A lysine stood out on this target, a positive charge beside a patch of tyrosine and phenylalanine rings. The target was the ATP-binding protein of an ABC transporter from Deferribacter, and its designed partner was a three-helix minibinder of 64 residues. All structures and effects were computed rather than measured, each effect by comparing predicted interfaces.

Target sequence: MITPLSLFIDSITFHYNKIKVFDKFSKFISFNNLLLIKGDIGSGKTTLLKLIYGYLKPKSGNIRLVLNDKEIGFDEKFFIHSNAVFNFVTGVIEDDLKLLGIDCSLFSPDIRKKYVYELSGGELKKLIIEISLSLNVKIILMDEPFDMLDDYEVNNLKKLIISSMSNRNKYFIIATHEDILDDISDQIIYL

Starting binder: NEDLEEELFSAHNVLMQIKDYEKFMEEKDKSRERLMREVDDEEDKEEVEEMFRLIKERYERKRQ

This is the structural model for those sequences.
């Protein structure tokens, strides 16, 4: 049974110094697998993701994720950066897996022995998604996962996201300006 | 600096999931030293130091 995840955004205001991004913005969304945050570059997608994650705090208002009447904590969410290099600490994939307590045998020797810069952008994005599925988190947030990928890489990454939704009891919140995932999303927030 | 802000965010994100905190802090100390050598402006140096101080504080809280 899939329990819906609820996102409560209640009159949030947020700004970076002098640049106001949200002004009394409200939204209530409930979804089973995939929520998309859509909008053009500069519309506030990344900022909204970081507010949902809880790294950024609104100046006023409230934002929270609720599952089974319980607010989701920091340790139950994982953020995948647009530049996935930022998701790695040492840069040696095997060492990063060990830092996370992930069984390295889950990953092929051809990949886990490499340095992050030896992978294409698409390979690295696929890898960090696979790593996130091995973490004990409920919510995976992705910022512009298709940026800088060619059509072949985009197609492969979409297939991975679809299979991950079906098989792993995870909720996905993905910010994108692309239409690639629209056909499989439960709900969309348009910024 | 946008890269420094993303580095701090990255550290917060990963710290919630890591199991080897000592290795994590060793790598972050190396990053701090590299960045301090690369920046010239005193305001930027203060920003780098503040960001890594926040990472260290989060690490110490997580250990407890």
């Amino acid at each position: 049974m899939i329990t819906p995840l609820s996102l409560f955004i209640d009159s949030i205001t947020f700004h970076y110094n002098k640049i106001k991004v949200f002004d009394k913005f409200s939204k209530f969304i409930s979804f089973n697998n995939l929520l998309l945050i859509k909008g053009d570059i500069g519309s506030g997608k990344t900022t909204l993701l970081k507010l949902i994650y809880g790294y950024l705090k609104p100046k006023s208002g409230n934002i929270r994720l609720v599952l089974n009447d319980k607010e989701i904590g920091f340790d139950e969410k994982f953020f995948i950066h647009s530049n996935a290099v930022f998701n790695f600490v040492t840069g040696v994939i095997e060492d990063d897996l060990k830092l996370l307590g992930i069984d390295c045998s889950l990953f092929s020797p051809d990949i886990r022995k490499k340095y992050v810069y030896e992978l294409s952008g698409g390979e690295l994005k696929k890898l960090i998604i696979e790593i996130s599925l091995s973490l004990n988190v409920k919510i995976i947030l992705m910022d512009e996962p298709f940026d800088m990928l060619d059509d072949y890489e985009v197609n492969n990454l979409k297939k991975l996201i679809i299979s991950s939704m079906s098989n792993r009891n995870k909720y996905f919140i993905i910010a994108t300006h692309e239409d690639i995932l629209d056909d499989i999303s439960d709900q969309i927030i348009y910024l | 600096n946008e890269d420094l802000e993303e580095e701090l965010f990255s550290a917060h994100n990963v710290l919630m999931q890591i199991k080897d905190y000592e290795k994590f802090m060793e790598e972050k100390d190396k990053s701090r030293e590299r960045l301090m050598r690369e920046v010239d402006d005193e305001e930027d140096k203060e920003e780098v130091e503040e960001m890594f101080r926040l990472i260290k504080e989060r690490y110490e809280r997580k250990r407890q």

The binder's first helix crossed the aromatic patch, with Glu6 reaching that lysine, target Lys50. Its following loop and second helix met target Leu99 and Val89. Every mutation below was in the binder, and each mutant was made from, and compared with, the best design so far.

The mutant p.Asp3Ile/p.Glu27Arg/p.Val48Ile/p.Arg61Lys was computed to be strongly unfavorable. Glu27 had rested on target Val89 and Thr90, Asp3 had grazed target Phe86, and the other two made no lasting contact. Reversing the charge at 27 may have mattered, but no reliable pose emerged to show it.

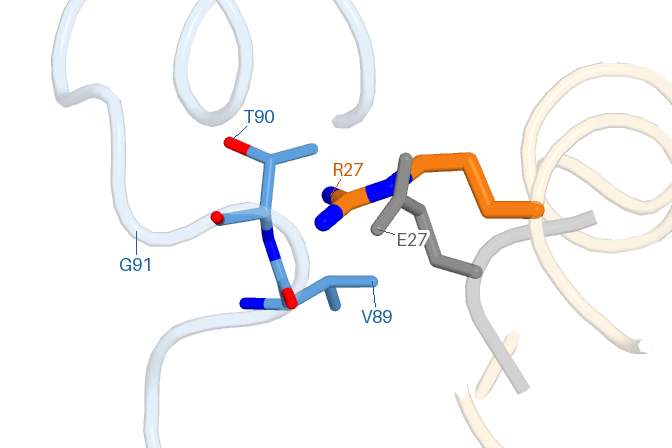
p.Glu27Arg, overlaid on the earlier pose near target Val89 and Thr90, with the old side chain gray, the new one orange and the target blue. Throughout, dashed lines are the polar contacts of just the one model drawn; the text follows the consensus of the predictions, so the two can differ.

For p.Asp3Ser/p.Lys19Arg, the computed effect was unfavorable. Lys19 had lain against target Leu100 and Gly101, its backbone hydrogen-bonded to target Leu99. Arginine preserved the charge, and Asp3 had been peripheral, so with the new pose uncertain the loss went unexplained.

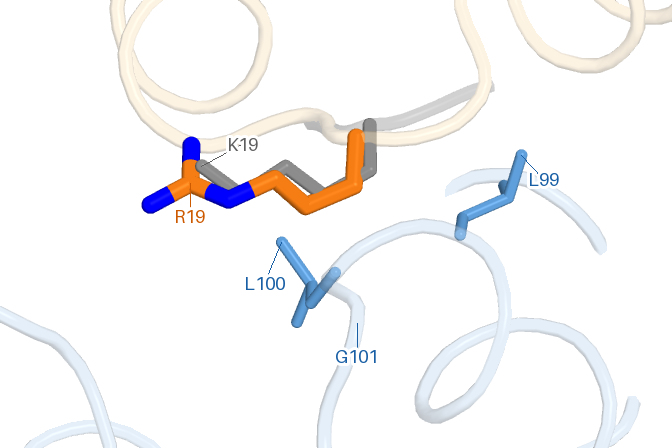
p.Lys19Arg near target Leu99, Leu100 and Gly101.

The pair p.Gln17Met/p.Glu27Lys was computed to be very unfavorable. Gln17 had hydrogen-bonded to the backbone of target Asp75, which methionine could not replicate, and position 27 again turned positive. Either could have contributed, as the mutant could not be placed with confidence.

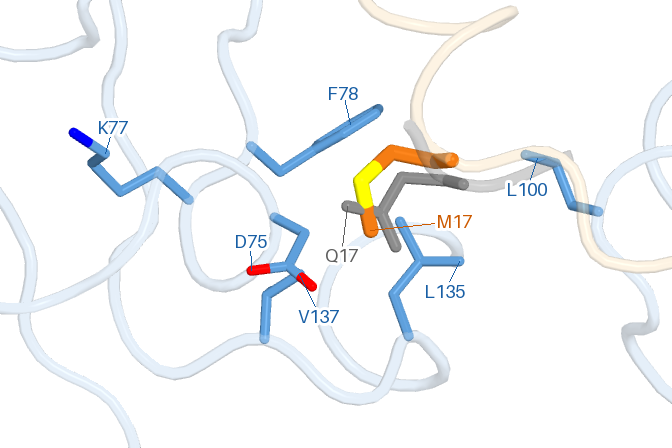
p.Gln17Met near target Asp75, Phe78 and Leu135.

With p.Leu8Asn/p.Ser10Met/p.Asn13Asp/p.Gln17Met, the computed result was also strongly unfavorable. Leu8 had only brushed target Tyr55, but Ser10, Asn13 and Gln17 had hydrogen-bonded to the target backbone at Phe86, Phe79 and Asp75, respectively. Losing three side-chain donors was a plausible cause, though the pose was unresolved.

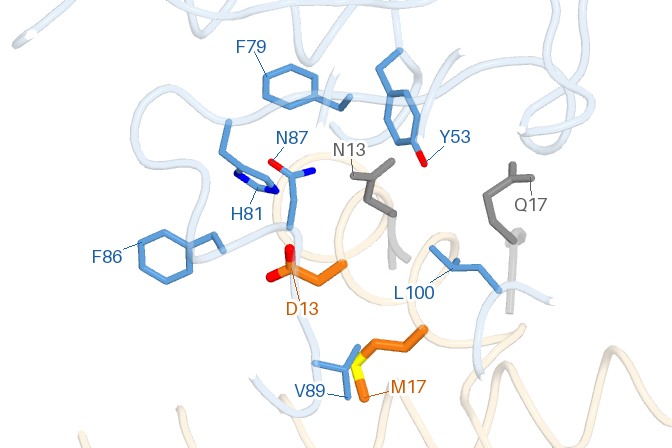
p.Asn13Asp and p.Gln17Met, overlaid on the earlier pose near target Tyr53, Phe79 and Leu100.

The combination p.Glu6Gln/p.Phe9Tyr/p.Met16His/p.Asp20Ile was computed to be highly unfavorable. It removed the charge paired with target Lys50 and added a hydroxyl to a ring nestled among target Tyr53, Tyr55 and Phe79. Met16 and Asp20 had touched target Phe74 and Leu99, respectively. No dependable pose was available to separate these effects.

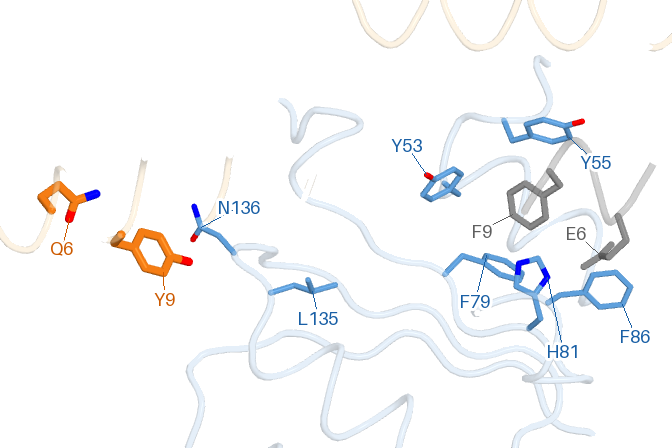
p.Phe9Tyr and p.Glu6Gln, overlaid on the earlier pose near target Tyr53, Tyr55, Phe79 and His81.

The mutant p.Glu6Asn/p.Phe9Trp was likewise computed to be strongly unfavorable. Its placement was again uncertain, but asparagine could not form the salt bridge to target Lys50, and tryptophan may have crowded the aromatic patch.

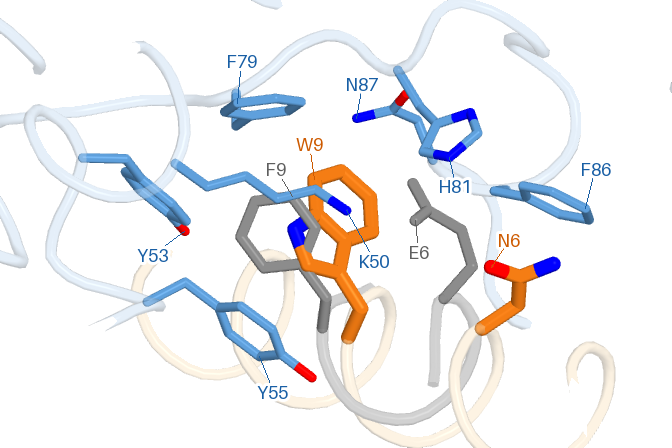
p.Phe9Trp and p.Glu6Asn near target Lys50, Tyr53, Tyr55 and Phe79.

For p.Glu6Asp/p.Lys19Pro, the computed effect was strongly favorable, and it became the best design so far. The shorter Asp6 kept the salt bridge to target Lys50 while giving up target His81 and Phe86. Binder Glu5 now joined that bridge and hydrogen-bonded to target Tyr16. Pro19 retained contact with target Leu100, although the loop lost its backbone bonds to target Leu99. Paired acids and a stiffer loop may both have helped.

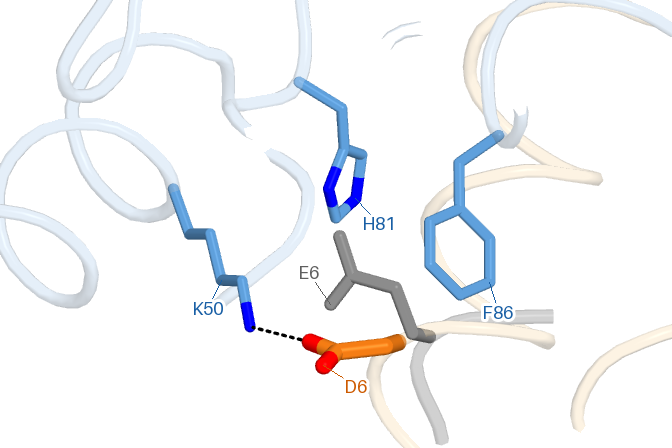
p.Glu6Asp near target Lys50, His81 and Phe86.

The pair p.Phe9Val/p.His12Val was computed to be about neutral and was not kept. Both valines still touched target Tyr55 but lost target Tyr53, to which His12 had hydrogen-bonded. New bonds from binder Asp6 to target His81 and from the Asn13 backbone to target Tyr53 may have compensated.

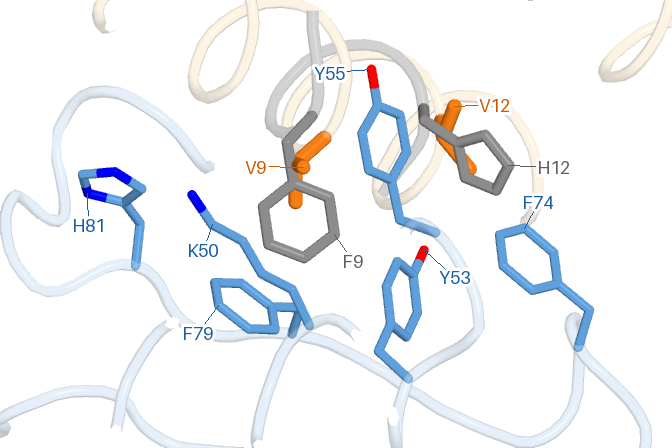
p.Phe9Val and p.His12Val near target Tyr53, Tyr55, Phe74 and Phe79.

The computed outcome of p.His12Phe/p.Lys62His was unfavorable. Phe12 stayed against target Tyr55 and Phe74 without the bond to target Tyr53, while position 62 still touched target Asp75. Since valine had also lacked that bond, the likelier costs lay elsewhere: Asp6 lost target Lys50, and Glu5 lost target Tyr16.

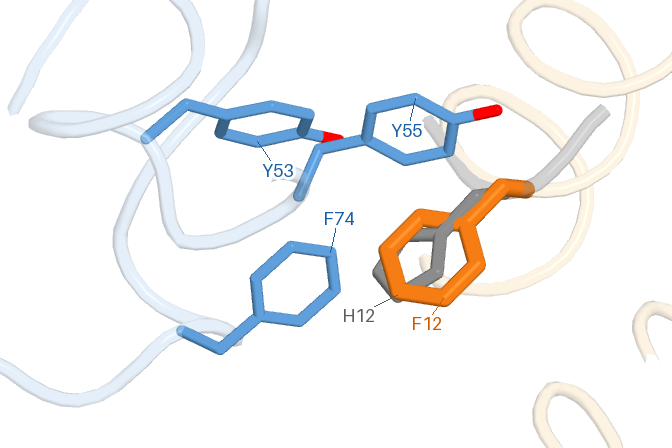
p.His12Phe near target Tyr53, Tyr55 and Phe74.

The mutant p.Phe9Leu/p.Met16Ile was computed to be very unfavorable. Leu9 kept the same neighbors as phenylalanine, Ile16 gained contact with target Phe74, and binder Gln17 slipped off target Leu135. These contacts hardly explained so large a drop, though a beta-branched isoleucine may have suited the helix less well than methionine.

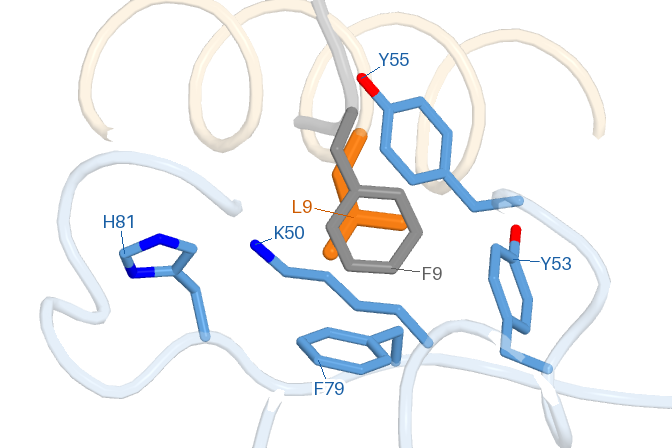
p.Phe9Leu near target Lys50, Tyr53, Tyr55 and Phe79.

With p.Glu27Thr/p.Ser31Leu, the computed effect was favorable, and both mutations were carried forward. Thr27 only skimmed target Leu99, where glutamate had packed, but Leu31 reached target Val89 from a position without steady contact before. That hydrophobic pairing offered a likely explanation, alongside a new bond from binder Gln17 to the backbone of target Phe74.

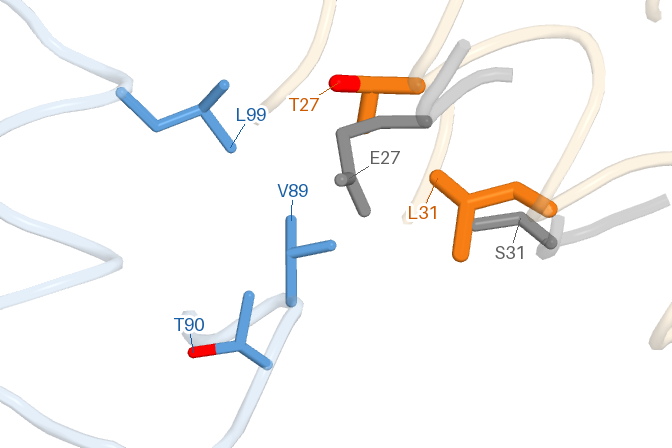
p.Glu27Thr and p.Ser31Leu near target Val89, Thr90 and Leu99.

The set p.Phe9Leu/p.Ser10Gly/p.Lys23Ala/p.Lys62Ala was computed to be favorable and became the best design so far. Leu9 held the aromatic patch but left target His81, and Gly10 gave up serine's bond to the backbone of target Phe86. Ala23 eased off target Leu99, while Ala62 stayed against target Asp75. Smaller side chains perhaps let the helix settle, since binder Asp3 now met target Phe86 and Asp6 bonded to target His81. Leucine's presence here cast suspicion on Ile16 for the earlier loss.

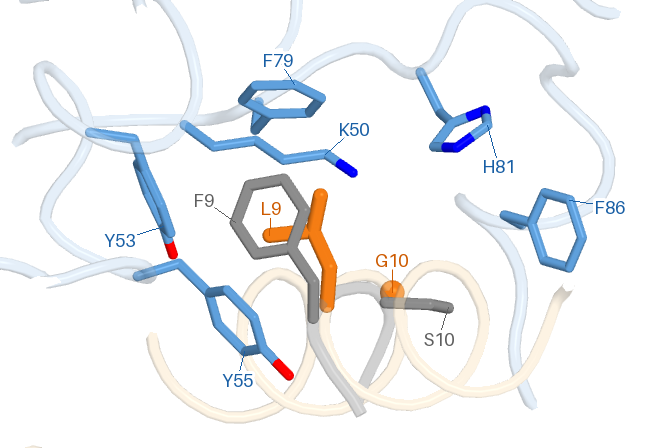
p.Phe9Leu and p.Ser10Gly near target Tyr53, Phe79, His81 and Phe86.

For p.Leu9Lys/p.Ala62Arg, the computed result was strongly unfavorable. Lys9 brought a positive charge close to target Lys50 and lost target Tyr53 and Phe79. Repulsion and poorer packing apparently outweighed the new salt bridge from Arg62 to target Asp75.

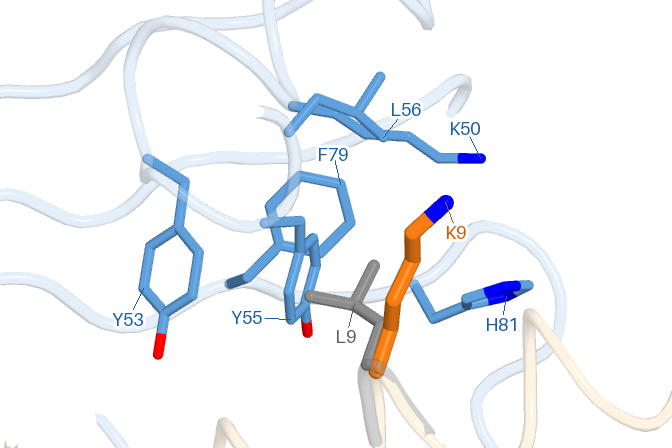
p.Leu9Lys near target Lys50, Tyr53, Tyr55 and Phe79.

The mutant p.Gln17Val/p.Thr27Glu/p.Arg34Glu/p.Val48Ile was computed to be essentially neutral and was set aside. Val17 still touched target Asp75 and Phe78 but lacked glutamine's bonds to the target backbone. Glu34 dropped arginine's bond to target Val89, and Asp6 lost target Lys50. Position 27 stayed on target Leu99, and 48 remained outside the interface. Why these losses cost so little was unclear.

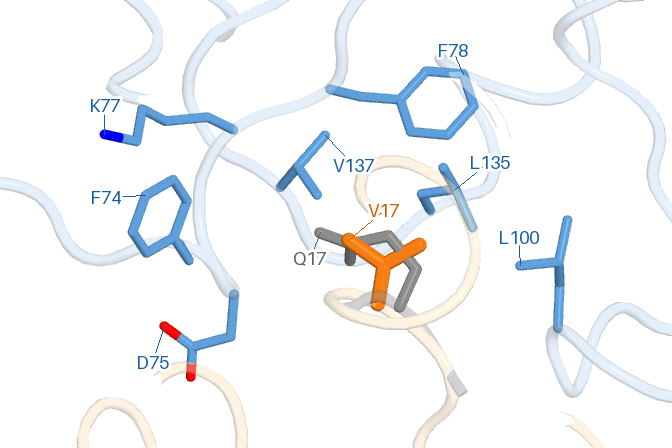
p.Gln17Val near target Phe74, Asp75, Lys77 and Phe78.

The combination p.Leu9Phe/p.Gly10Leu/p.Met16Tyr/p.Ile18Leu was computed to be highly unfavorable. Each new residue gained target neighbors: His81 for Phe9, Asn87 and Phe88 for Leu10, Asp75 for Tyr16, and Leu100 for Leu18. Yet binder Asp3 lost target Phe86 and Glu5 lost target Tyr16, suggesting that the added bulk displaced the start of the helix.

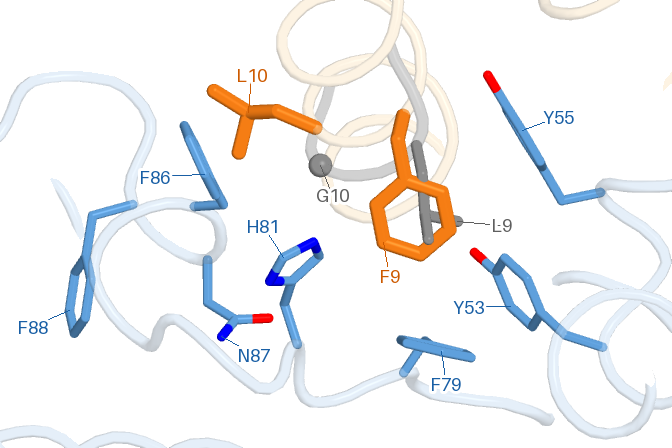
p.Leu9Phe and p.Gly10Leu near target Phe79, His81, Asn87 and Phe88.

With p.Asp6Glu/p.Leu9Phe, the computed effect was about neutral, and neither reversion was kept. Glu6 preserved the bonds to target Lys50 and His81, and Phe9 regained target His81, while Asp3 and Glu5 lost the same contacts as in the previous mutant. That mutant's large drop therefore probably involved position 10, 16 or 18.

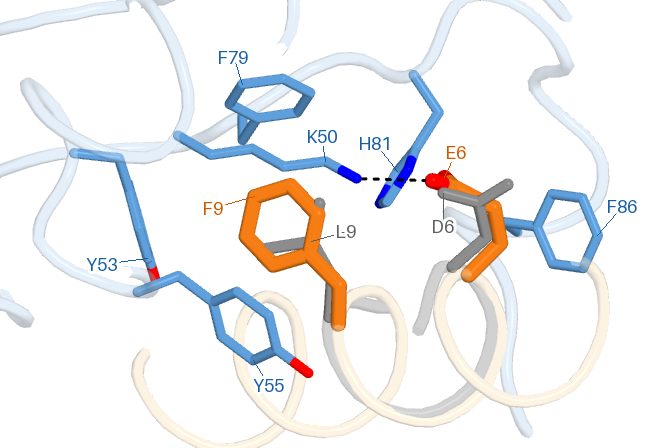
p.Leu9Phe and p.Asp6Glu near target Lys50, Tyr55, His81 and Phe86.

The mutant p.Glu5Asp/p.Asp6Glu/p.Ile18Val/p.Thr27Gln was computed to make little difference and was not retained. Asp5 no longer reached target Tyr16 or Lys50, but Glu6 maintained its salt bridge, and Val18 and Gln27 stayed on target Leu99. One acid paired with the lysine seemed sufficient here.

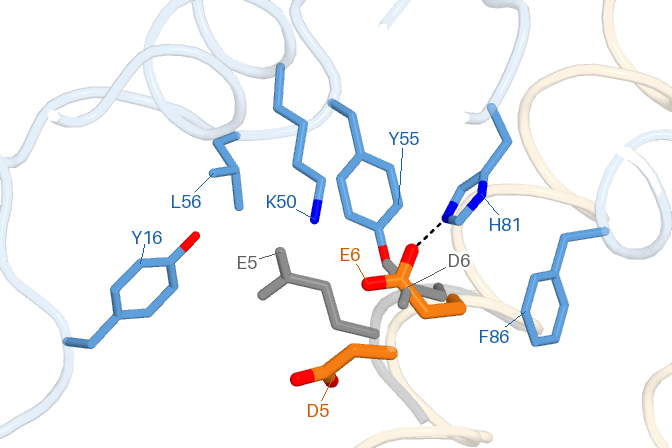
p.Asp6Glu and p.Glu5Asp near target Tyr16, Lys50 and His81.

For p.Asn13Tyr/p.Val14Thr, the computed outcome was unfavorable. Tyr13 traded asparagine's bond to the backbone of target Phe79 for one to target Phe86, while Thr14 remained against target Val89. The larger ring may have shifted the helix, as Asp6 lost target Lys50 and Asp3 lost target Phe86.

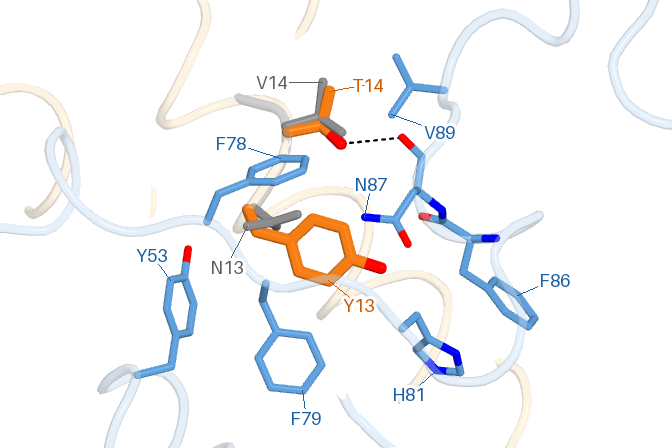
p.Asn13Tyr and p.Val14Thr near target Phe79, Phe86, Asn87 and Val89.

The best design overall carried p.Glu6Asp/p.Phe9Leu/p.Ser10Gly/p.Lys19Pro/p.Lys23Ala/p.Glu27Thr/p.Ser31Leu/p.Lys62Ala. It was computed to be strongly favorable relative to the start, with a confidently predicted interface.

Final binder: NEDLEDELLGAHNVLMQIPDYEAFMETKDKLRERLMREVDDEEDKEEVEEMFRLIKERYERARQ

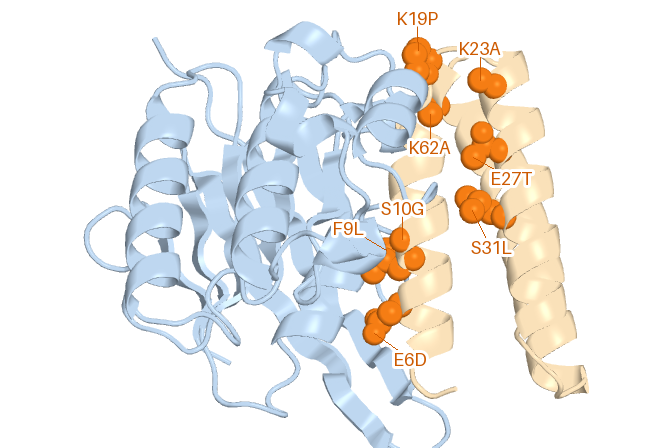
The final complex, with the target pale blue, the binder pale orange and side chains differing from the start as orange spheres.

Since mutations always came in groups, each single preference remained an inference. The predictions favored acids at binder positions 5 and 6 facing target Lys50, with either aspartate or glutamate at 6. They favored leucine or phenylalanine at 9 among the target's rings, a small residue at 10, and Asn13 bonding to the backbone of target Phe79. His12 and Gln17 added hydrogen bonds, though valine was tolerated at each. Beyond the first helix, they favored Pro19 against target Leu100 and Leu31 against target Val89.

The computed losses argued against neutralizing position 6, placing lysine or a larger ring at 9, adding bulk at 10 or 13, replacing Met16, or making 27 positive. Above all, the predictions favored compact side chains that kept the first helix seated across the aromatic patch, with its acidic end beside the target's lysine.